The target is S-adenosylmethionine decarboxylase from Actinomycetes, an enzyme of polyamine synthesis.

Target sequence: MLDFDFSGTHVIADVYDIEPQAVSDESRIVAALAEGITRSGATICGMQTKRFEPAGFTAMFLLSESHVSVHTYPDQNSLFFDAFTCGSRCNPERVIDHLIAALGECSHRVEIIKRGGPGEIYTRTAA

The starting design is a minibinder of 65 residues: MTQAEKQRFFARGQAEARRMSDDELARGIERARESLRRSPGVDYETLYKLVAYLQVRQMRQQARQ

The two are predicted to dock like this:
Amino acid sequence: MLDFDFSGTHVIADVYDIEPQAVSDESRIVAALAEGITRSGATICGMQTKRFEPAGFTAMFLLSESHVSVHTYPDQNSLFFDAFTCGSRCNPERVIDHLIAALGECSHRVEIIKRGGPGEIYTRTAA
Amino acid sequence: MTQAEKQRFFARGQAEARRMSDDELARGIERARESLRRSPGVDYETLYKLVAYLQVRQMRQQARQ
Repeated sequence: MLDFDFSGTHVIADVYDIEPQAVSDESRIVAALAEGITRSGATICGMQTKRFEPAGFTAMFLLSESHVSVHTYPDQNSLFFDAFTCGSRCNPERVIDHLIAALGECSHRVEIIKRGGPGEIYTRTAA
Repeated sequence: MTQAEKQRFFARGQAEARRMSDDELARGIERARESLRRSPGVDYETLYKLVAYLQVRQMRQQARQ
């Protein structure tokens, strides 16, 4: 039996070609993220949202298992997304899938990174 | 609106949801979704309440497994 406490799944996504009404709809995006988070198996502890000038917003969720965030760029019909959950119990891909479904027509690029586990540790040192 | 005020909405929403039956909670979620769809701006009270209701529903479903 192998158990790894220092592990997790990081989902990083760029979403673009989003309909202007959808990328600006803070309520739709935050609700979709929350719904996706519950479907991922993660537990929401809290969230913060912040609007920016001239446009766009950031939403960040603190989870028992780590975090989810988005940063929107309405002038470019785009957003950045990232979700990290510790361990292997949660499926953070469900969060980006739910968000994409709620946005309607859009394009996206998703990277999934497995972090931690046994192996070499990279340490940066001064030259 | 301050982040402290937003967090109070979330905590209040959790407390409300914990007192609801499953049917009441499901209806509360749908009413919150509907209200947000009709709002011309961001109704943070309703948005944070929706998030709290979703969290409580998910915790109930997990507790039954």

The site on the target comprises a helix face running from Glu26 to Thr38, a loop from Gly41 to Ile44, and strand residues including Cys45 to Thr49, Arg51 and Phe61. All structures and changes in binding described here are computed, and none is confirmed by measurement. Each step is compared with the reference, meaning the best design so far.

## Step 1: Leu54

What happens with proline in place of Leu54, a residue of the binder's third helix that rests against target Ala34 and Glu35?

Predicted affinity falls sharply, and no reliable bound arrangement emerges. Proline lacks the backbone hydrogen that a helix needs, so it probably distorts this one in the middle of the interface.

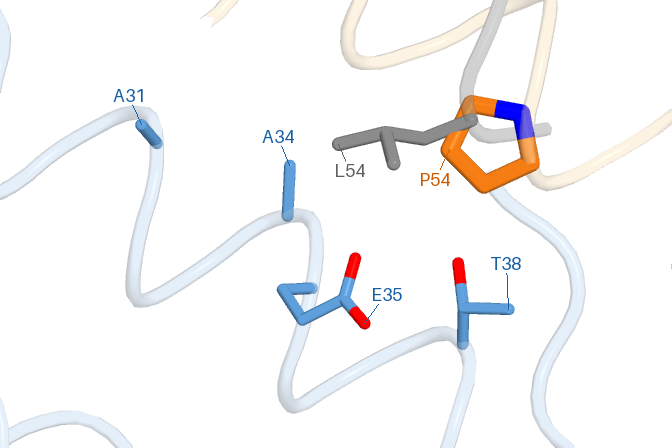
Proline (orange, new) in place of binder Leu54 (gray, old), with target Ala31, Ala34, Glu35 and Thr38 in blue. Dashes in these pictures mark polar contacts in a single prediction; the discussion ignores those that don't recur across predictions.

## Step 2: Tyr44

Binder Tyr44, early in the third helix, lies against target Glu26 and hydrogen-bonds to it. How does asparagine fare in its place?

The replacement is predicted to weaken binding. Asn44 makes no lasting contact with the target, likely because its side chain is too short to reach Glu26.

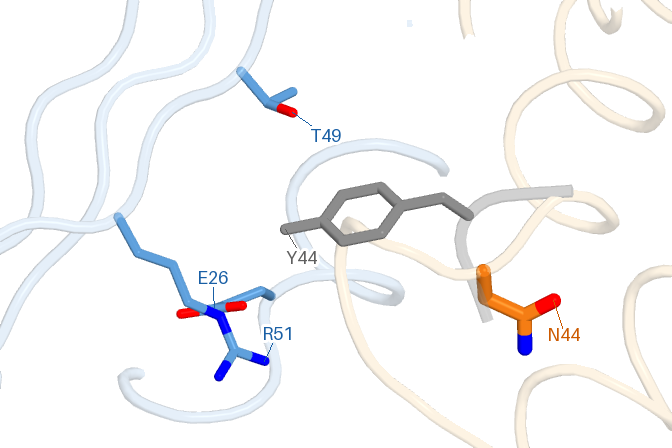
Asparagine in place of binder Tyr44, with target Glu26, Thr49 and Arg51.

## Step 3: Tyr48 and Leu50

In the binder's third helix, Tyr48 leans on target Met47, while Leu50 grazes target Ala31. What follows from phenylalanine in place of Tyr48 and glutamine in place of Leu50?

The pair underperforms in silico. Both positions keep their contacts, but binder Gln58 loses its hydrogen bond to the target's Ala42 backbone. The local contacts do not explain the decline, and neither replacement can be singled out.

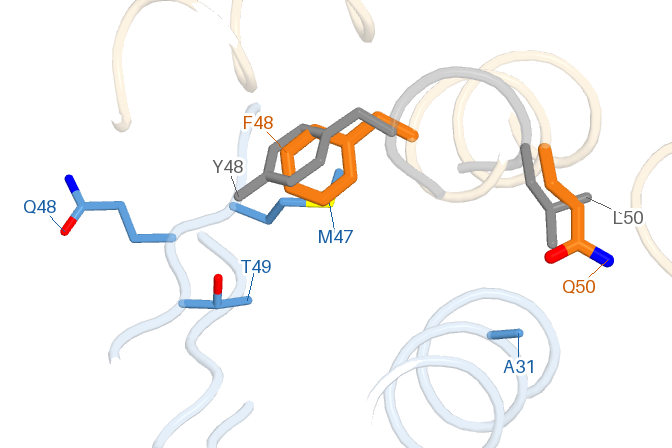
Phenylalanine and glutamine in place of binder Tyr48 and Leu50, with target Ala31 and Met47.

## Step 4: Lys6

What about tyrosine in place of Lys6, which reaches from the binder's first helix to hydrogen-bond with the backbone and side chain of target Thr49?

Predicted affinity decreases. Tyr6 only brushes target Met47, and binder Gln3, Gln58 and Gln62 lose hydrogen bonds to the target backbone. A rigid ring seems a poor substitute for lysine's flexible donor beside this strand.

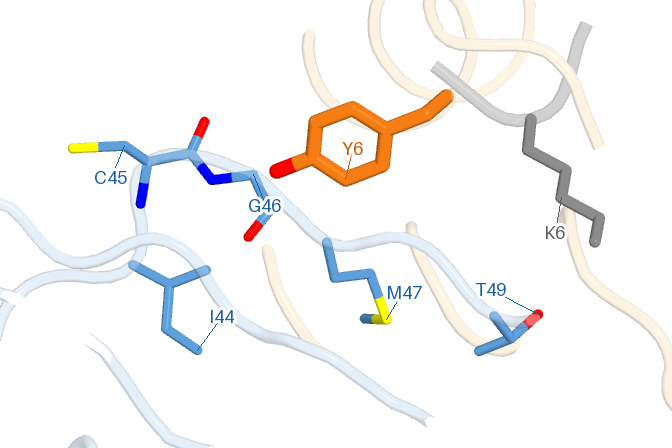
Tyrosine in place of binder Lys6, with target Ile44 to Met47 and Thr49.

## Step 5: Gln58

Gln58, in the binder's third helix, sits against target Thr38 and hydrogen-bonds to the target's Ala42 backbone. What does glycine do in its place?

Predicted affinity rises, and this design becomes the reference. Gly58 hardly reaches Thr38, but binder Phe10 now meets target Ile44, and binder Gln62 settles against target Gly41. Removing the side chain may allow a closer fit, enough to outweigh binder Arg57 coming near the similarly charged target Arg39.

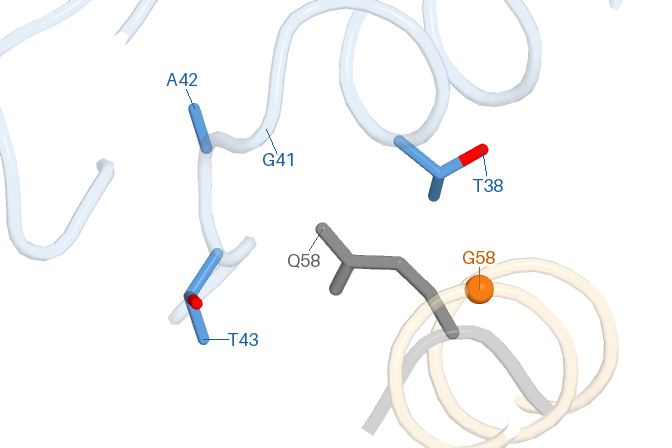
Glycine in place of binder Gln58, with target Thr38, Gly41, Ala42 and Thr43.

## Step 6: Leu54

Binder Leu54 still contacts Ala34 and Glu35 on the target helix. Does isoleucine in its place make a difference?

The predicted effect is positive, and Ile54 joins Gly58 in the reference. It touches the same target residues, so the contacts alone offer no explanation. Its branch nearer the backbone may fit this surface more snugly.

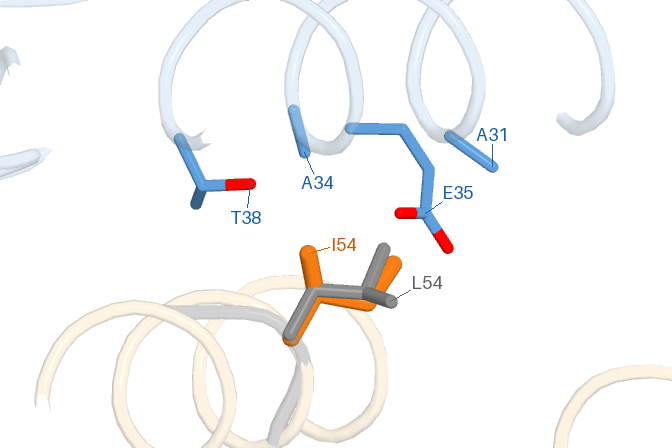
Isoleucine in place of binder Leu54, with target Ala31, Ala34, Glu35 and Thr38.

## Step 7: Gln3

In the binder's first helix, Gln3 lies against target Gln48 and currently hydrogen-bonds to the target's Met47 backbone. What comes of glutamate in its place?

Predicted affinity is about the same, and the reference stays. Glu3 keeps the Gln48 contact but lacks the amide donor, suggesting that the lost hydrogen bond contributes little.

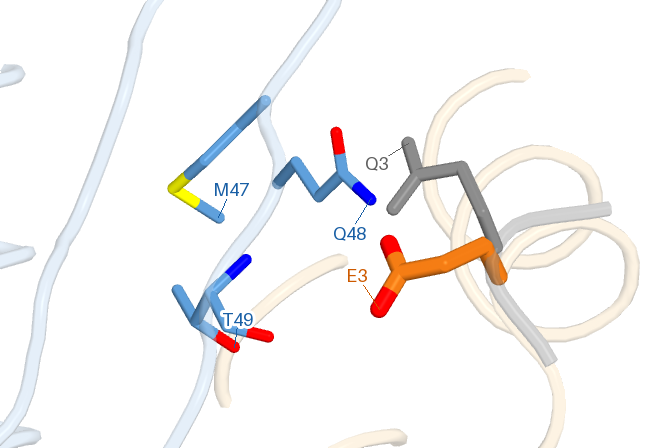
Glutamate in place of binder Gln3, with target Met47, Gln48 and Thr49.

## Step 8: Tyr44 and Tyr48

Binder Tyr44 engages target Glu26, while binder Tyr48 touches target Met47 and now hydrogen-bonds to its backbone. What happens with leucine in place of Tyr44 and glutamine in place of Tyr48?

Predicted affinity falls. Gln48 of the binder preserves the backbone bond, but Leu44 leaves Glu26 and merely skims target Thr49 and Arg51. Other contacts shift, with binder Leu47 gaining target Met47 and binder Lys6 losing its bonds to Thr49. Losing Glu26 is a plausible cause, as in step 2, though either replacement could contribute.

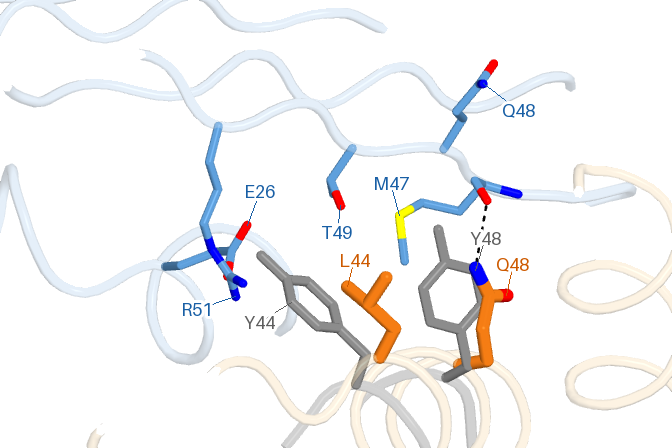
Leucine and glutamine in place of binder Tyr44 and Tyr48, with target Glu26, Met47, Thr49 and Arg51.

## Step 9: Gln7 and Leu47

Gln7, in the binder's first helix, hydrogen-bonds to the target's Cys45 backbone, and Leu47, in the third, nestles against target Ser27 and Val30. How does the design fare with leucine in place of Gln7 and serine in place of Leu47?

The predicted effect is strongly negative. Leu7 has no steady partner, Ser47 scarcely reaches the target helix, and binder Phe10 loses target Cys45 and Gly46. Giving up a hydrogen bond and nonpolar bulk together probably loosens both sides of the site, in unknown proportions.

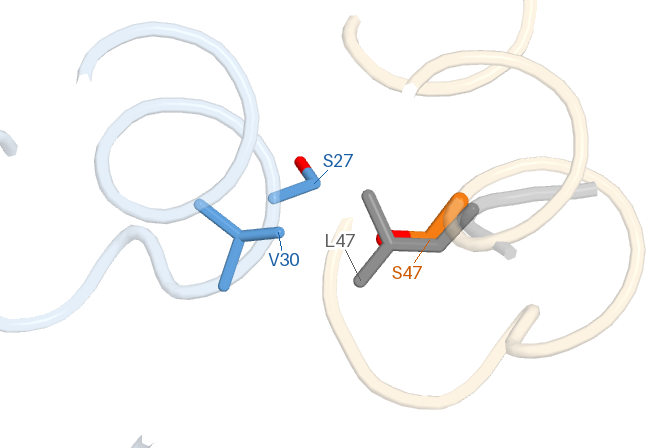
Serine in place of binder Leu47, with target Ser27 and Val30.

## Step 10: Arg57

What is the effect of glutamine in place of Arg57, which forms a salt bridge from the binder's third helix to target Glu35?

Predicted affinity decreases. Gln57 has no stable contact with the target, and binder Gln3 loses its bond to the target's Met47 backbone. The shorter, neutral side chain presumably cannot replace the attraction to Glu35.

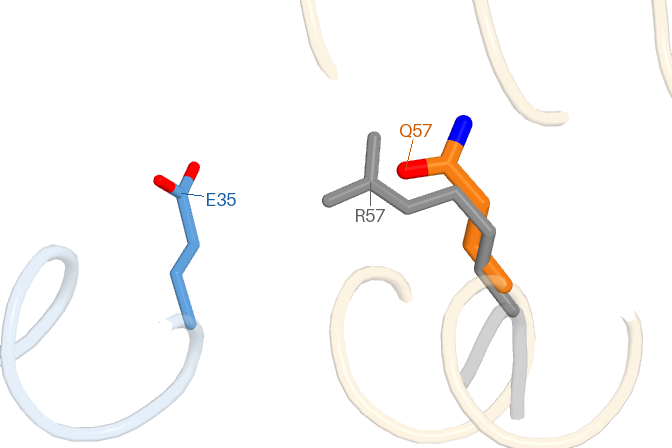
Glutamine in place of binder Arg57, with target Glu35.

## Step 11: Arg33 and Tyr48

Arg33, in the binder's second helix, also forms a salt bridge with target Glu35, while binder Tyr48 contacts target Met47 and bonds to its backbone. What about tyrosine in place of Arg33 and valine in place of Tyr48?

This design outperforms the reference in silico, and both replacements are carried forward. Tyr33 hydrogen-bonds to Glu35 and covers target Ala31. Val48 only grazes Met47, to which binder Gln3 also loses its bond. The added packing on the helix may outweigh these losses, but neither replacement is tested alone.

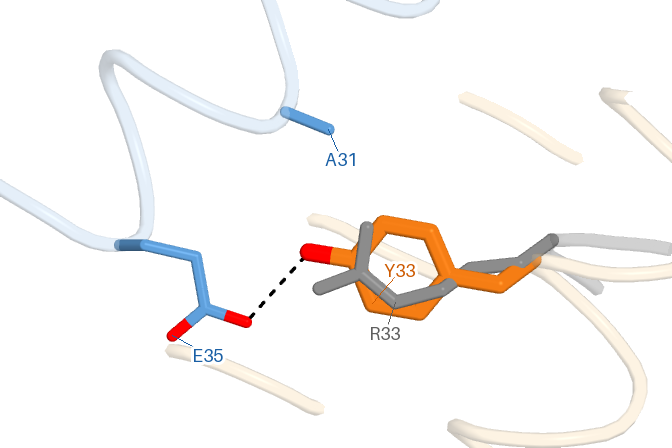
Tyrosine in place of binder Arg33, with target Ala31 and Glu35.

## Step 12: Ala52

Ala52, in the binder's third helix, makes no sustained contact with the target. Does glycine in its place matter?

Predicted affinity is essentially unchanged, so the reference keeps alanine. Gly52 likewise has no steady partner, and the helix appears to tolerate the extra flexibility.

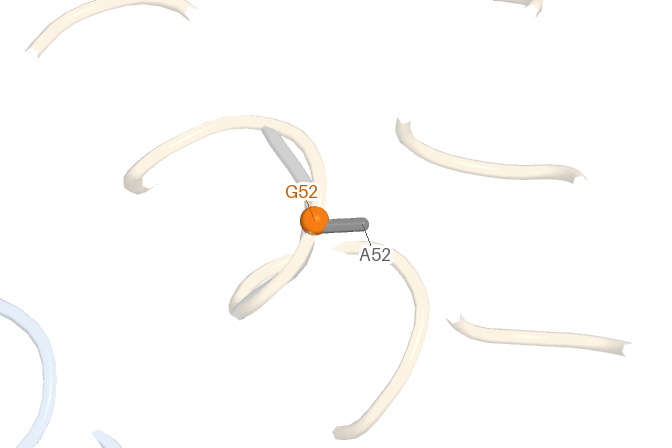
Glycine in place of binder Ala52, with no target residue near enough to draw.

## Step 13: Gly58

What does arginine do in place of binder Gly58, which lies just within reach of target Thr38?

It is predicted to weaken binding. Arg58 presses against Thr38 and hydrogen-bonds to its backbone, yet binder Gln62 no longer rests on target Gly41. Since glutamine also trails glycine here, a long side chain may hold the end of the helix away from the target loop.

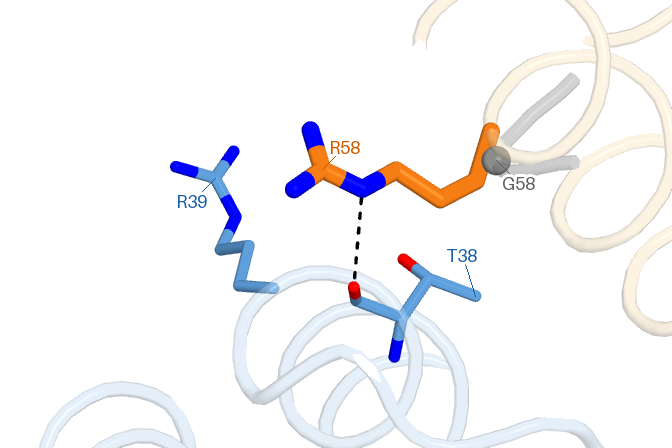
Arginine in place of binder Gly58, with target Thr38 and Arg39.

## Step 14: Val42 and Gly58

Val42, in the loop before the binder's third helix, sits against target Glu26, and binder Gly58 skims target Thr38. What follows from threonine in place of Val42 together with arginine in place of Gly58?

Predicted affinity falls steeply. Thr42 hydrogen-bonds to target Glu26 and Arg51, while Arg58 meets Thr38 close to the positive charge of target Arg39. Despite some new contacts with target Met47, binder Lys6, Tyr33 and Tyr44 lose hydrogen bonds to target Thr49, Glu35 and Glu26, respectively. Charge repulsion and a shifted interface may both contribute.

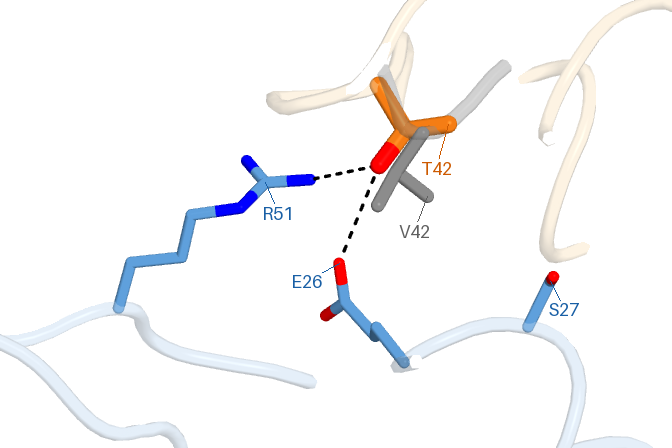
Threonine in place of binder Val42, with target Glu26, Ser27 and Arg51.

## Step 15: Val42

And what of threonine in place of binder Val42 on its own, beside target Glu26?

Again the decrease in predicted affinity is large. Thr42 only brushes target Arg51, which bonds to the backbone of binder Gly41. Binder Tyr44 loses Glu26 altogether, and binder Gln62 loses the target's Gly41. Threonine resembles valine in shape, so its polar hydroxyl is the likely disturbance.

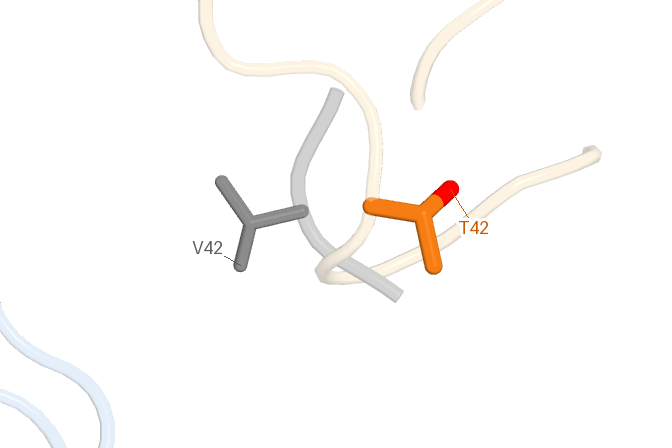
Threonine in place of binder Val42, with the old binder laid onto the new pose and no target residue near enough to draw.

## Step 16: Gln61

Gln61, late in the binder's third helix, has no regular partner on the target. What happens with glutamate in its place?

The predicted effect is neutral, and the reference stands. Glu61 finds no partner either, which probably explains why its charge is tolerated. Binder Gln3 regains its bond to the target's Met47 backbone without evident benefit.

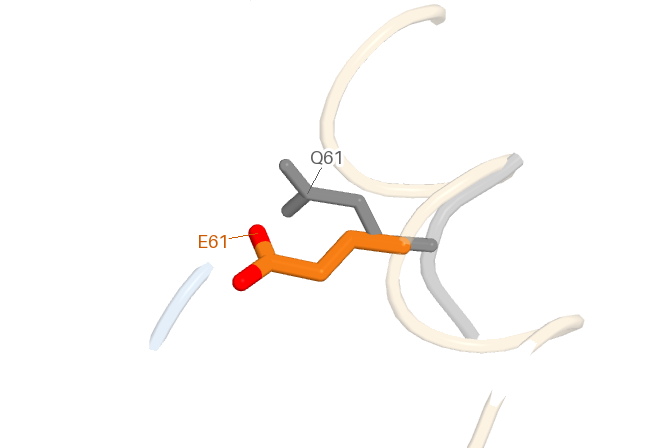
Glutamate in place of binder Gln61, with no target residue near enough to draw.

## Step 17: Gln3

Binder Gln3 still touches target Gln48, but in this reference it hydrogen-bonds to the target's Thr49 backbone. How does glutamate fare in its place now?

Predicted affinity holds about level, and glutamine stays. Glu3 retains only the Gln48 contact, again suggesting that a backbone bond from this position is dispensable.

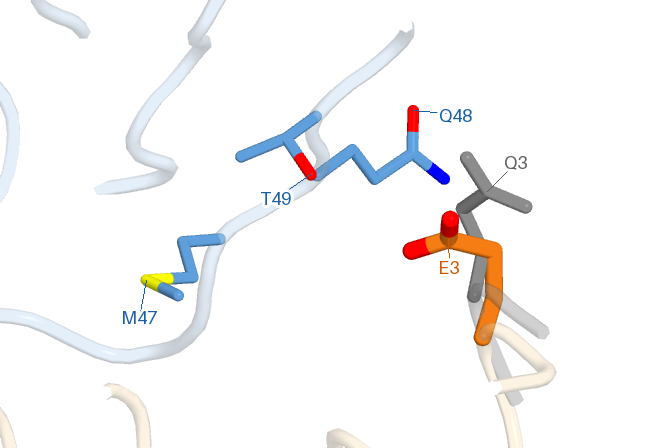
Glutamate in place of binder Gln3, with target Met47, Gln48 and Thr49.

## What the predictions favor

The best design comes from step 11, with tyrosine in place of Arg33, valine in place of Tyr48, isoleucine in place of Leu54 and glycine in place of Gln58. It far outperforms the starting design in silico, and its interface is modelled with confidence.

Final sequence: MTQAEKQRFFARGQAEARRMSDDELARGIERAYESLRRSPGVDYETLVKLVAYIQVRGMRQQARQ

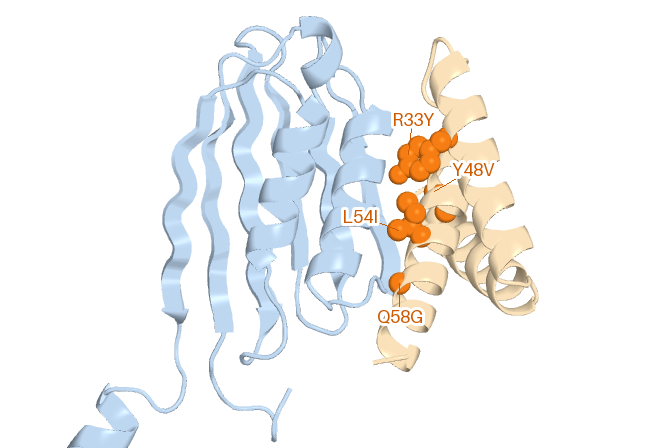
The final complex, with the target pale blue, the binder pale orange and side chains that differ from the start as orange spheres.

Along the target helix, the predictions favor nonpolar binder Val42 and the long, hydrogen-bonding Tyr44 beside target Glu26. They also favor binder Ile54 against target Ala34 and Glu35, with positively charged Arg57 pairing with that glutamate. Binder Tyr33 and Leu47 cover more of this helix, though their support comes only from paired replacements.

Along the target strand and loop, the favored design has hydrogen-bond donors at binder Lys6 and, less certainly, Gln7, and no side chain at position 58. Binder Phe10, Val51 and Gln55 gather around target Ile44, but their alternatives are untested. Binder positions 3, 52 and 61 tolerate the replacements tried.

In the binder, the predictions argue against proline at 54, threonine at 42, tyrosine at 6, shorter side chains at 44, loss of charge at 57 and long side chains at 58, even ones that make hydrogen bonds of their own.